Side-chain swaps in a nanobody against ribosomal protein bL9

The target is the bacterial large ribosomal subunit protein bL9: MKVILTKDIKGTGKKGDVIEVRDGYGRNFLLPNGLAMPASEGNIKRFEHILKEFEKKKERLIKTAGDIKAKLEEITLNIKKKAGQDGKLFGSVTPQELSDLIKKETGIYIEKKKIRIEEPIKSTGLHTFSVNIEKGIIASVKLEVEKEA

The starting nanobody, numbered sequentially along its chain: QVQLQESGGGLVQAGGSLRLSCTTSGFSFYLYAFSWFRQAPGEEREFVGEIGGFGGDTRYADSVKGRFTISRDNAKNTFYLQMNSLKTEDTAVYYCARARYTYDGSLRYTYDPWGQGTQVTVSS

Backbone model:
């Protein structure tokens, strides 16, 4: 018999799987214990609708992430920091500062945990850092560090 | 009973092509999105690309975009990775996975089940 699992079951499947099981297992264990529902045409159609809505939401998120990547990659952010005459900063640029700068310059909020600084930013000049927007979508963002007067 | 199995791996010259298949069983294939991942020795698994459920779109990692194509055949419960213009850095074990979405304040992906993997080796 076909069933839709309503809970994760070790060795059988995960919540939401539409699987074939032995009739005795389905009728005497899965269904009575609320671990599955019958894969009736009506139940399958309701489940399909839920998955379609999740697929549409994923597609919108991926498109939005791609647009954010493109916007971040076409600009150069600017920050003024105190530095010595040799161009060395007295401190480094932090992920929180970059998050705040992105929001100020673009209106886009990026959590600091999604910002990766591969090489510490401790000098004036042009640098890059990464923003992990979504799985497989990473922006390489340009930053110009200028000496504060 | 819920299974994914890769096939079509092997040795190929740089600049060549290879087509991987992922055959599925034990679930309603057309409902789900599917993804390809790869793992080189000593590296973490890397996302390669994905094909959506319900005739949804494909998407690819930047490193393979324009060279790799994912397709599916709902009648055969199978999806494919066509790899063209292969490079030595494409050498890896390739895995297929069923993608599932959960919503818990934000949209999250899970990959379950995974295939066993198939070796692709690109020689210079």
């Amino acid at each position: 018999m076909k069933v839709i699992l309503t809970k994760d079951i070790k060795g059988t499947g995960k919540k939401g799987d539409v699987i074939e099981v032995r009739d005795g297992y389905g009728r005497n264990f899965l269904l009575p214990n609320g671990l599955a529902m019958p894969a009736s045409e009506g139940n399958i159609k309701r489940f399909e609708h839920i998955l379609k809505e999740f697929e549409k939401k994923k597609e919108r998120l991926i498109k939005t992430a791609g647009d954010i990547k493109a916007k971040l990659e076409e600009i150069t952010l600017n920050i003024k920091k105190k530095a010595g005459q040799d161009g060395k900063l007295f401190g480094s640029v932090t992920p929180q500062e970059l998050s705040d700068l992105i929001k100020k310059e673009t209106g886009i909020y990026i959590e600091k945990k999604k910002i990766r600084i591969e090489e510490p930013i401790k000098s004036t000049g042009l640098h890059t850092f990464s923003v992990n927007i979504e799985k497989g979508i990473i922006a390489s963002v340009k930053l110009e560090v200028e000496k504060e007067a | 009973q819920v299974q994914l199995q890769e096939s079509g791996g092997g040795l190929v010259q740089a600049g060549g092509s290879l087509r991987l298949s992922c055959t599925t069983s034990g679930f309603s294939f057309y409902l789900y999105a599917f993804s390809w991942f790869r793992q080189a020795p000593g590296e973490e698994r890397e996302f390669v690309g994905e094909i959506g459920g319900f005739g949804g779109d494909t998407r690819y990692a930047d490193s393979v975009k324009g060279r790799f194509t994912i397709s599916r055949d709902n009648a055969k419960n199978t999806f494919y990775l066509q790899m063209n213009s292969l490079k030595t850095e494409d050498t890896a074990v390739y895995y297929c996975a069923r993608a599932r979405y959960t919503y818990d304040g934000s949209l999250r992906y899970t990959y379950d089940p995974w295939g066993q993997g198939t070796q692709v080796t690109v020689s210079s």

Every structure and binding effect described here is computed rather than measured.

Q: True or false: Gly53Ser/Asp112Phe makes the nanobody a weaker binder.

A: False, it is predicted to bind far more strongly. In CDR2, Gly53 only grazes target Glu55, whereas serine hydrogen-bonds to it through both backbone and side chain. In CDR3, Phe112 rests against target Lys14 as aspartate does, and its ring may better suit the hydrocarbon stem of the lysine. Either swap could account for the gain. This variant becomes the baseline, the design on which variants are built until a better one replaces it.

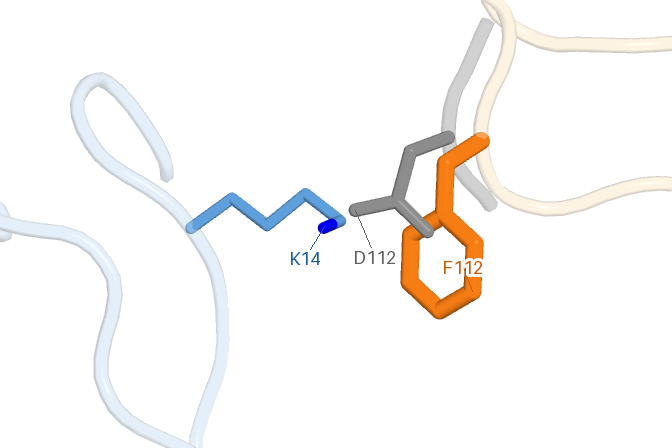
Asp112Phe beside target Lys14, with the old side chain in gray, the new one in orange and the target residue in blue. Only one of the repeated predictions is pictured each time, with dashes for its possible hydrogen bonds; the description keeps to bonds found in a majority of the models.

Q: Estimate whether Gly26Asp/Arg100Gly improves, impairs or maintains binding.

A: It is predicted to impair binding severely. In the baseline, Gly26 of CDR1 brushes target Val18 and Ile19, while Arg100 of CDR3 forms a salt bridge with target Asp8, lies against target Lys14 and hydrogen-bonds to the backbone of target Lys15. The variant cannot be placed reliably. Losing the arginine is a plausible cause, though Asp26 may contribute. Neither swap is kept.

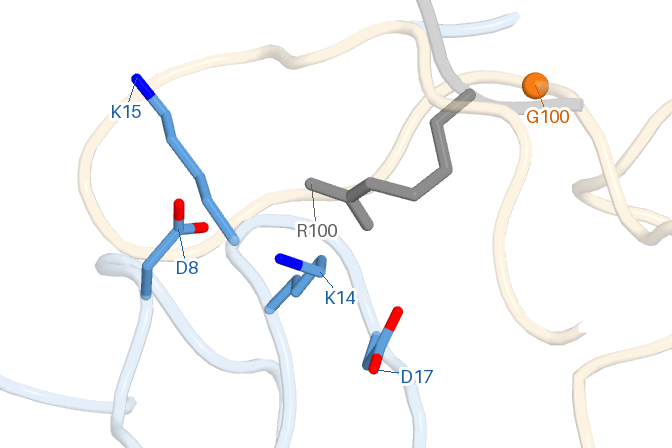
Arg100Gly overlaid on the baseline pose, with target Asp8, Lys14, Lys15 and Asp17.

Q: Label Ser53Arg/Arg59Trp as a gain, a loss or neutral for binding.

A: A predicted loss. Arg53 trades serine's hydrogen bonds to target Glu55 for a salt bridge and packing against target Leu51 and Glu55. Also in CDR2, Trp59 keeps arginine's contacts with target Ile62 and the backbone of target Lys135, and adds target Lys58. Binder Asp57 now presses against target Glu59. Those like charges may repel, but the contacts do not clearly explain the loss. The baseline stands.

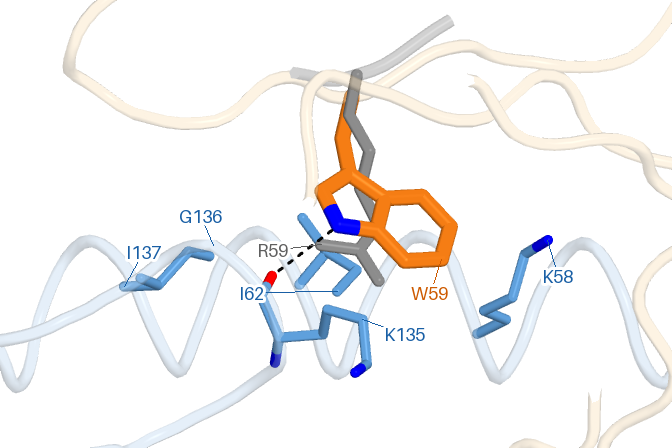
Arg59Trp with target Lys58, Ile62, Lys135, Gly136 and Ile137.

Q: True or false: with Tyr32Phe/Glu50Asn, the nanobody no longer binds as well as the baseline.

A: True, predicted binding is much poorer. Tyr32 in CDR1 hydrogen-bonds to the target backbone at Gly16 and Val18, and Glu50 in CDR2 forms a salt bridge with target Lys58. Phenylalanine lacks the hydroxyl and asparagine lacks the charge. Either omission could matter, and the variant yields no trustworthy structure. Both swaps are dropped.

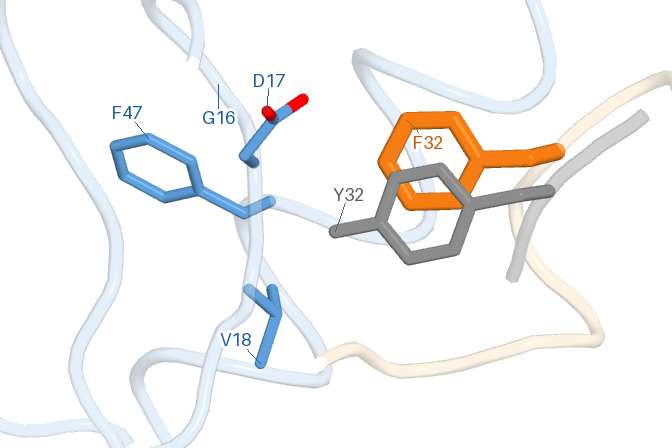
Tyr32Phe with target Gly16, Asp17, Val18 and Phe47.

Q: Does Phe54Val/Tyr101Arg bind less or more avidly than the baseline?

A: Far less avidly, by prediction. Binder Phe54 in CDR2 lies across Glu48, Leu51 and Lys52 of a target helix. Further along, Tyr101 of CDR3 meets the target's Phe54, Glu55 and Lys58, hydrogen-bonding to the latter two. The new contacts are uncertain, but valine offers less surface, and arginine may be repelled by target Lys58. The baseline is unchanged.

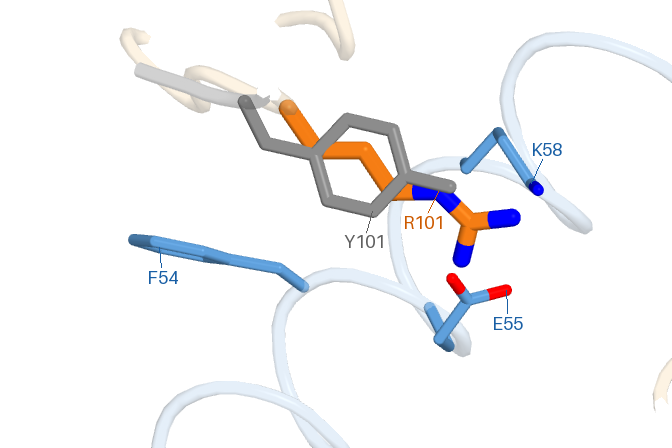
Tyr101Arg overlaid on the baseline pose, with target Phe54, Glu55 and Lys58.

Q: If Arg59Leu/Tyr101Arg were made, would binding suffer?

A: Yes, it is expected to suffer badly. Tyr101 again gives up its ring and hydroxyl. Leu59 might still reach target Ile62, but its side chain cannot reproduce arginine's hydrogen bond to the backbone of target Lys135. No dependable complex emerges. Suspicion falls on the recurring Tyr101Arg, although it is not tested alone, and neither swap is retained.

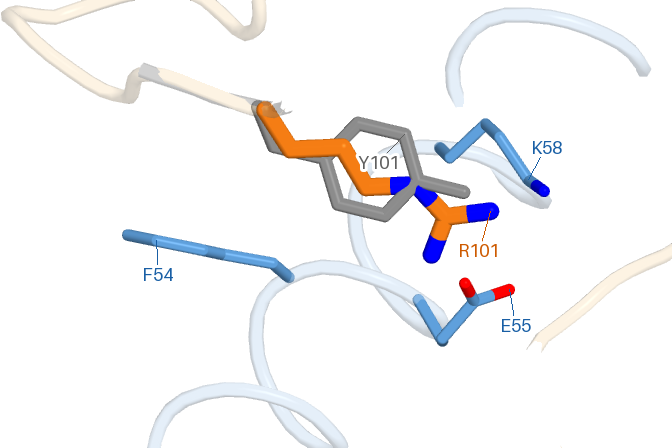
Tyr101Arg superimposed on the baseline pose beside target Phe54, Glu55 and Lys58.

Q: True or false: Gly26Tyr/Leu107Trp makes the nanobody a weaker binder.

A: True, it is predicted to be far weaker. Gly26 sits just within reach of target Val18 and Ile19, and Leu107 of CDR3 nestles against target Lys58 and Leu61. Both swaps add a large ring, so crowding is possible, but the modelled arrangement is too uncertain to show it. The baseline stays.

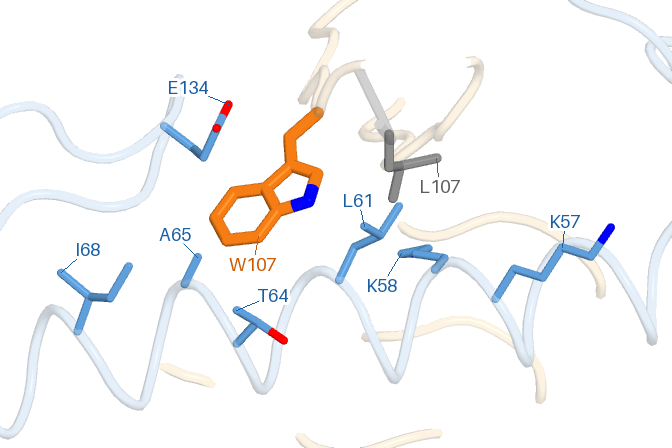
Leu107Trp among target residues including Lys57, Lys58, Leu61 and Glu134.

Q: Estimate whether Gly52Glu/Phe54Met improves, impairs or maintains binding.

A: It is expected to impair binding greatly. Gly52 in CDR2 lightly touches target Glu55 and Lys58, so glutamate would add bulk and a negative charge near another acid. Methionine replaces the flat ring covering target Glu48, Leu51 and Lys52 with a flexible chain. Without a credible structure, both remain possible causes. The swaps are set aside.

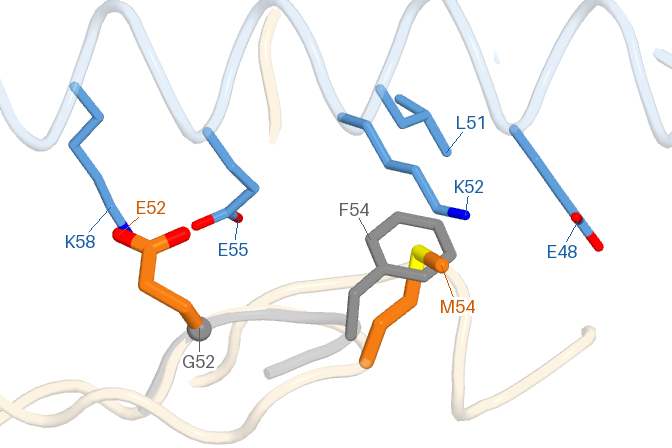
Gly52Glu/Phe54Met overlaid on the baseline pose, with target Glu48, Leu51, Lys52, Glu55 and Lys58.

Q: Label Tyr32Gln/Ser53Ala as a gain, a loss or neutral.

A: A large predicted loss. Gln32 makes no lasting contact in place of tyrosine's bonds to the target backbone. Ala53 touches target Glu55 without serine's hydrogen bonds. Binder Tyr30 also lets go of target Glu48, and binder Leu31 of target Phe47, suggesting that CDR1 loosens more widely. Neither swap goes forward.

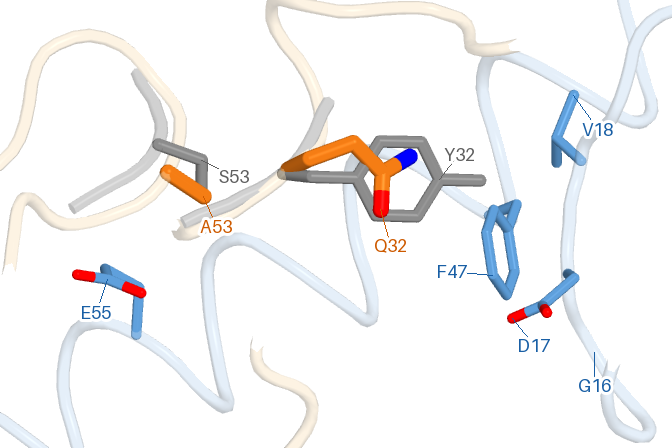
Tyr32Gln/Ser53Ala with target Gly16, Asp17, Val18, Phe47 and Glu55.

Q: True or false: with Arg59Leu/Tyr111Ala, the nanobody no longer binds as well as the baseline.

A: True, computed binding falls sharply. Both original residues hold target Lys135: Arg59 bonds to its backbone and Tyr111 of CDR3 leans against it. The variant's position is unresolved, but removing the hydrogen-bond donor and the ring together may release this target loop. The baseline remains.

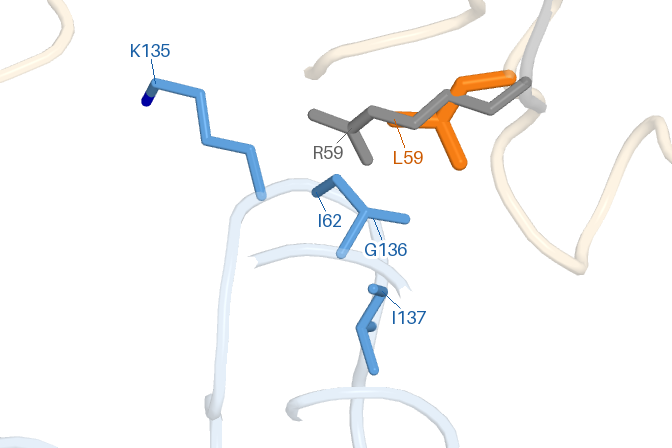
Arg59Leu overlaid on the baseline pose, with target Ile62, Lys135, Gly136 and Ile137.

Q: Would you expect Leu31Lys/Gly52Ile to bind less or more avidly than the baseline?

A: Much less avidly, according to the prediction. Leu31 of CDR1 sits among target Val18, Phe47, Glu48 and Leu51, a mostly nonpolar patch where burying a lysine could be costly. Isoleucine adds a branched side chain where Gly52 closely approaches the target helix. No reliable fit is found, and both swaps are discarded.

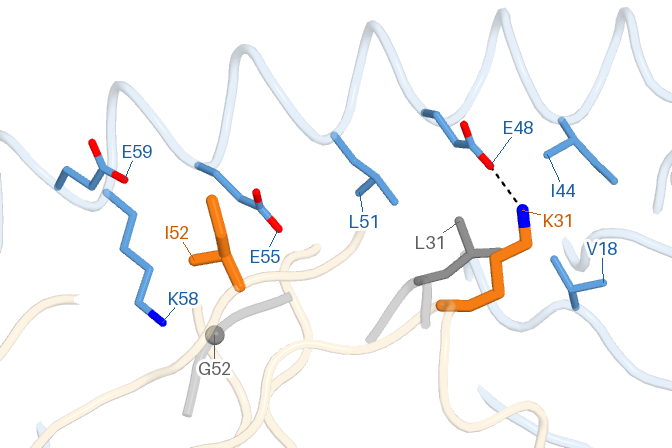
Leu31Lys/Gly52Ile among target residues including Val18, Glu48, Leu51, Glu55 and Lys58.

Q: If Tyr32Glu were made, would binding suffer?

A: Yes, predicted binding suffers heavily, and here a single swap is responsible. Tyrosine reaches the target backbone at Gly16 and Val18. Glutamate is shorter, cannot normally donate a side-chain hydrogen bond, and would bring negative charge near target Asp17. These reasons are inferred, since the variant has no well-defined pose. Tyr32 stays.

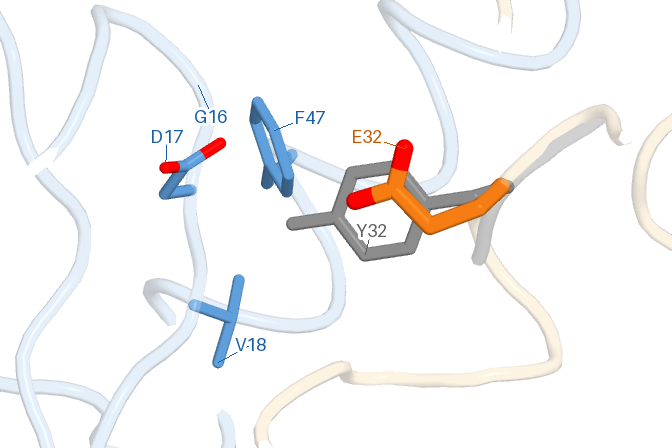
Tyr32Glu overlaid on the baseline pose, with target Gly16, Asp17, Val18 and Phe47.

Q: True or false: Tyr30Lys/Gly52Ile makes the nanobody a weaker binder.

A: True, it is modelled as much weaker. Tyr30 in CDR1 packs against and hydrogen-bonds to target Glu48, whereas lysine finds no stable partner despite its complementary charge. Ile52 presses on target Glu55, which glycine only skims, and binder Leu31 loses target Leu51. The added bulk may shift the nanobody on the helix, or the missing ring may be to blame. The baseline holds.

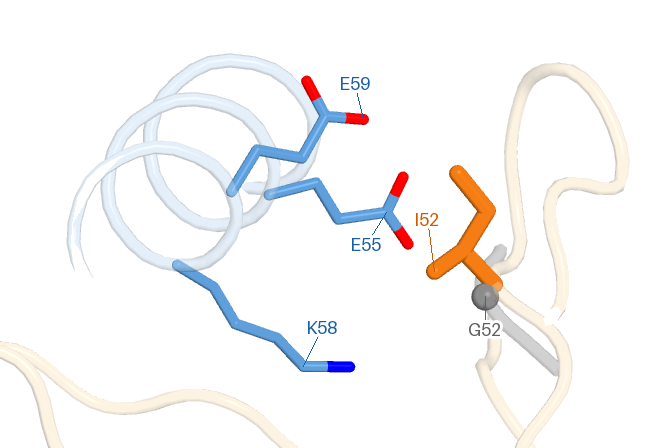
Gly52Ile with target Glu55, Lys58 and Glu59.

Q: Estimate whether Phe54Trp/Phe112Leu improves, impairs or maintains binding.

A: The prediction is a severe impairment. Although larger, Trp54 keeps only target Glu48 and loses target Leu51 and Lys52. Leu112 still contacts target Lys14, as phenylalanine does. A poorly fitting tryptophan is the more visible explanation, but the ring at 112 may matter too. Both phenylalanines are retained.

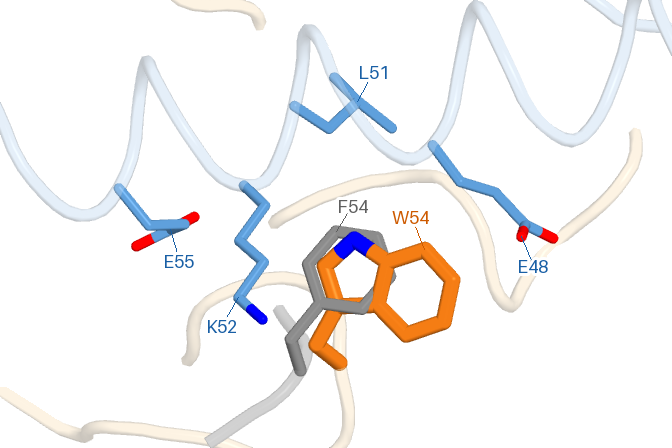
Phe54Trp with target Glu48, Leu51, Lys52 and Glu55.

Q: Label Leu107Met as a gain, a loss or neutral.

A: A predicted loss. Leucine lies against target Lys58 and Leu61, while methionine settles on target Phe54 and Lys57. The change of partners does not by itself explain the result, though the more flexible methionine may cost more to hold in place. Leu107 is kept.

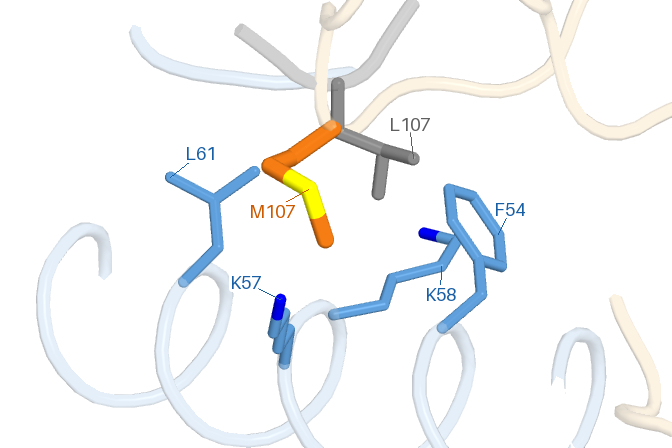
Leu107Met with target Phe54, Lys57, Lys58 and Leu61.

Q: True or false: with Gly55Ser/Thr102Ile, the nanobody no longer binds as well as the baseline.

A: False, it is predicted to bind better. Gly55 in CDR2 has no consistent partner, but serine hydrogen-bonds to target Glu55 through its backbone and to target Glu59 through its side chain. The backbone of binder Phe54 also gains a bond to target Glu55, while binder Leu107 leaves target Leu61. Position 102 in CDR3 makes no persistent contact before or after. Ser55 is thus the likelier contributor, although Ile102 could act indirectly. Both enter the baseline.

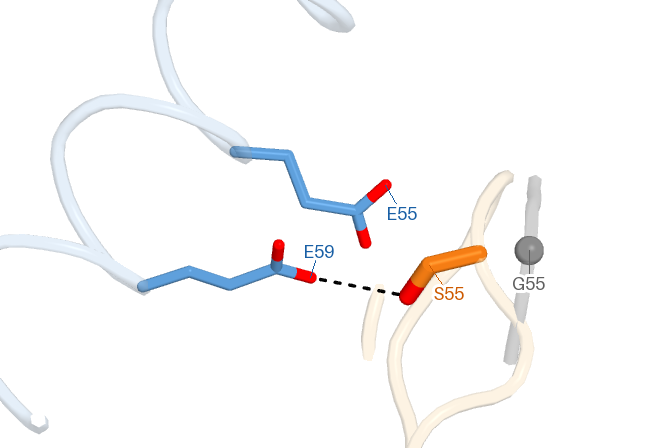
Gly55Ser with target Glu55 and Glu59.

Q: Does Ser28Pro/Phe54Ile bind less or more avidly than the baseline?

A: Less avidly, as modelled. Ser28 in CDR1 shares a backbone hydrogen bond with target Val18. Proline, which has no amide hydrogen, loses that bond and spreads over target Lys2, Val18, Ile19 and Glu20. Ile54 contacts target Lys52 and Glu55 but gives up target Glu48 and Leu51.

Other contacts rearrange: binder Gly26 gains a backbone bond with target Glu20, binder Tyr32 loses target Gly16, and binder Arg100 switches from target Asp8 to Asp17. The new contacts apparently do not repay the lost ones, and the baseline stands.

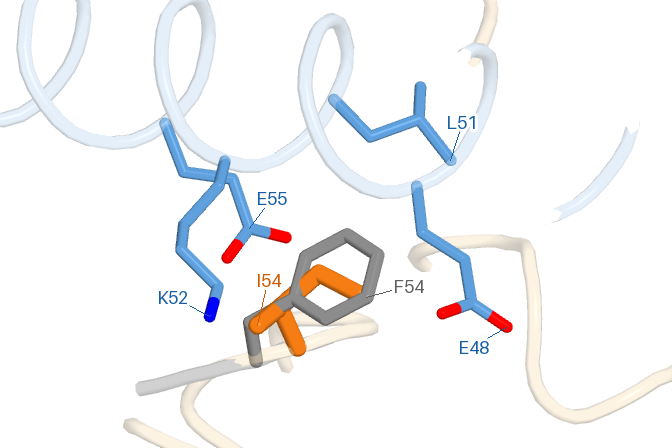
Phe54Ile with target Glu48, Leu51, Lys52 and Glu55.

Q: If Arg98Lys were made, would binding suffer?

A: No, it is predicted to improve. Lysine keeps this CDR3 position's salt bridge with target Asp17. Elsewhere, framework Phe37 comes against target Lys135 and binder Leu107 leaves target Lys58. The smaller charged group may let the nanobody seat more comfortably, though the contacts do not establish why. Lys98 is carried forward.

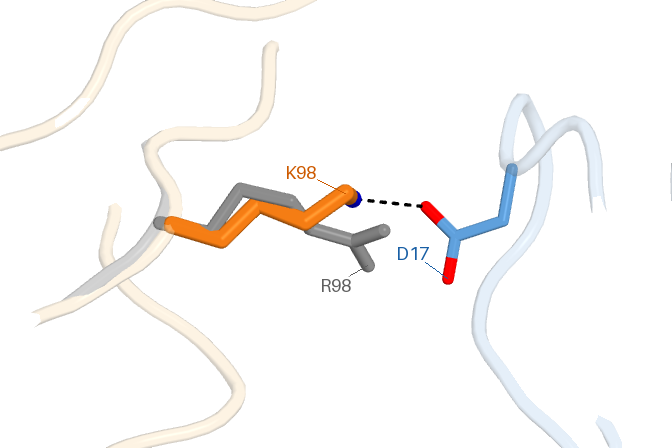
Arg98Lys with target Asp17.

The best design overall is Gly53Ser/Gly55Ser/Arg98Lys/Thr102Ile/Asp112Phe, which is predicted to bind far better than the starting nanobody.

Its sequence: QVQLQESGGGLVQAGGSLRLSCTTSGFSFYLYAFSWFRQAPGEEREFVGEIGSFSGDTRYADSVKGRFTISRDNAKNTFYLQMNSLKTEDTAVYYCAKARYIYDGSLRYTYFPWGQGTQVTVSS

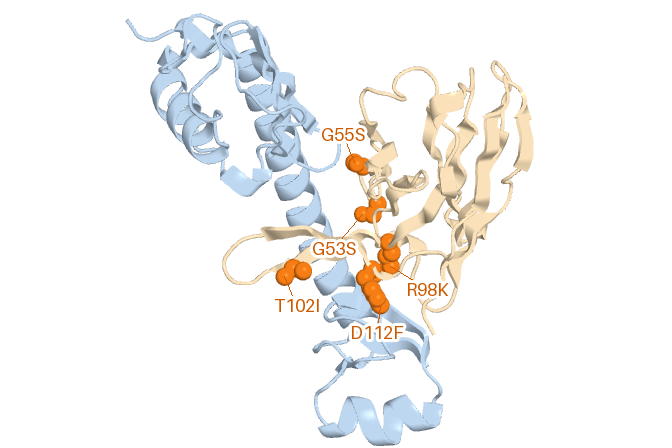
The whole final complex, with the target in pale blue, the binder in pale orange and side chains that differ from the start as orange spheres.

Along the target helix, the predictions favor small CDR2 residues around a well-fitting ring: Gly52, then Ser53 and Ser55 hydrogen-bonding to target Glu55, with binder Phe54 over target Leu51. Nonpolar Leu31 and Leu107 and aromatic Tyr30 and Tyr101 cover more of this helix, and acidic Glu50 pairs with target Lys58.

Around target residues 14 to 18, they favor Tyr32 and Ser28 for bonds to the target backbone, lysine at 98 for target Asp17, and Arg100 and Phe112 against target Lys14. The target's Lys135 loop is held by Arg59 and the binder's aromatic Phe37, Phe47 and Tyr111.

The predictions argue against bulk at binder position 52, replacing the phenylalanine at 54, charge at 31, 32 or 101, methionine at 107, and removing hydrogen bonds to the target backbone. Only the preferences at 32, 98 and 107 rest on single swaps, so the others are more tentative.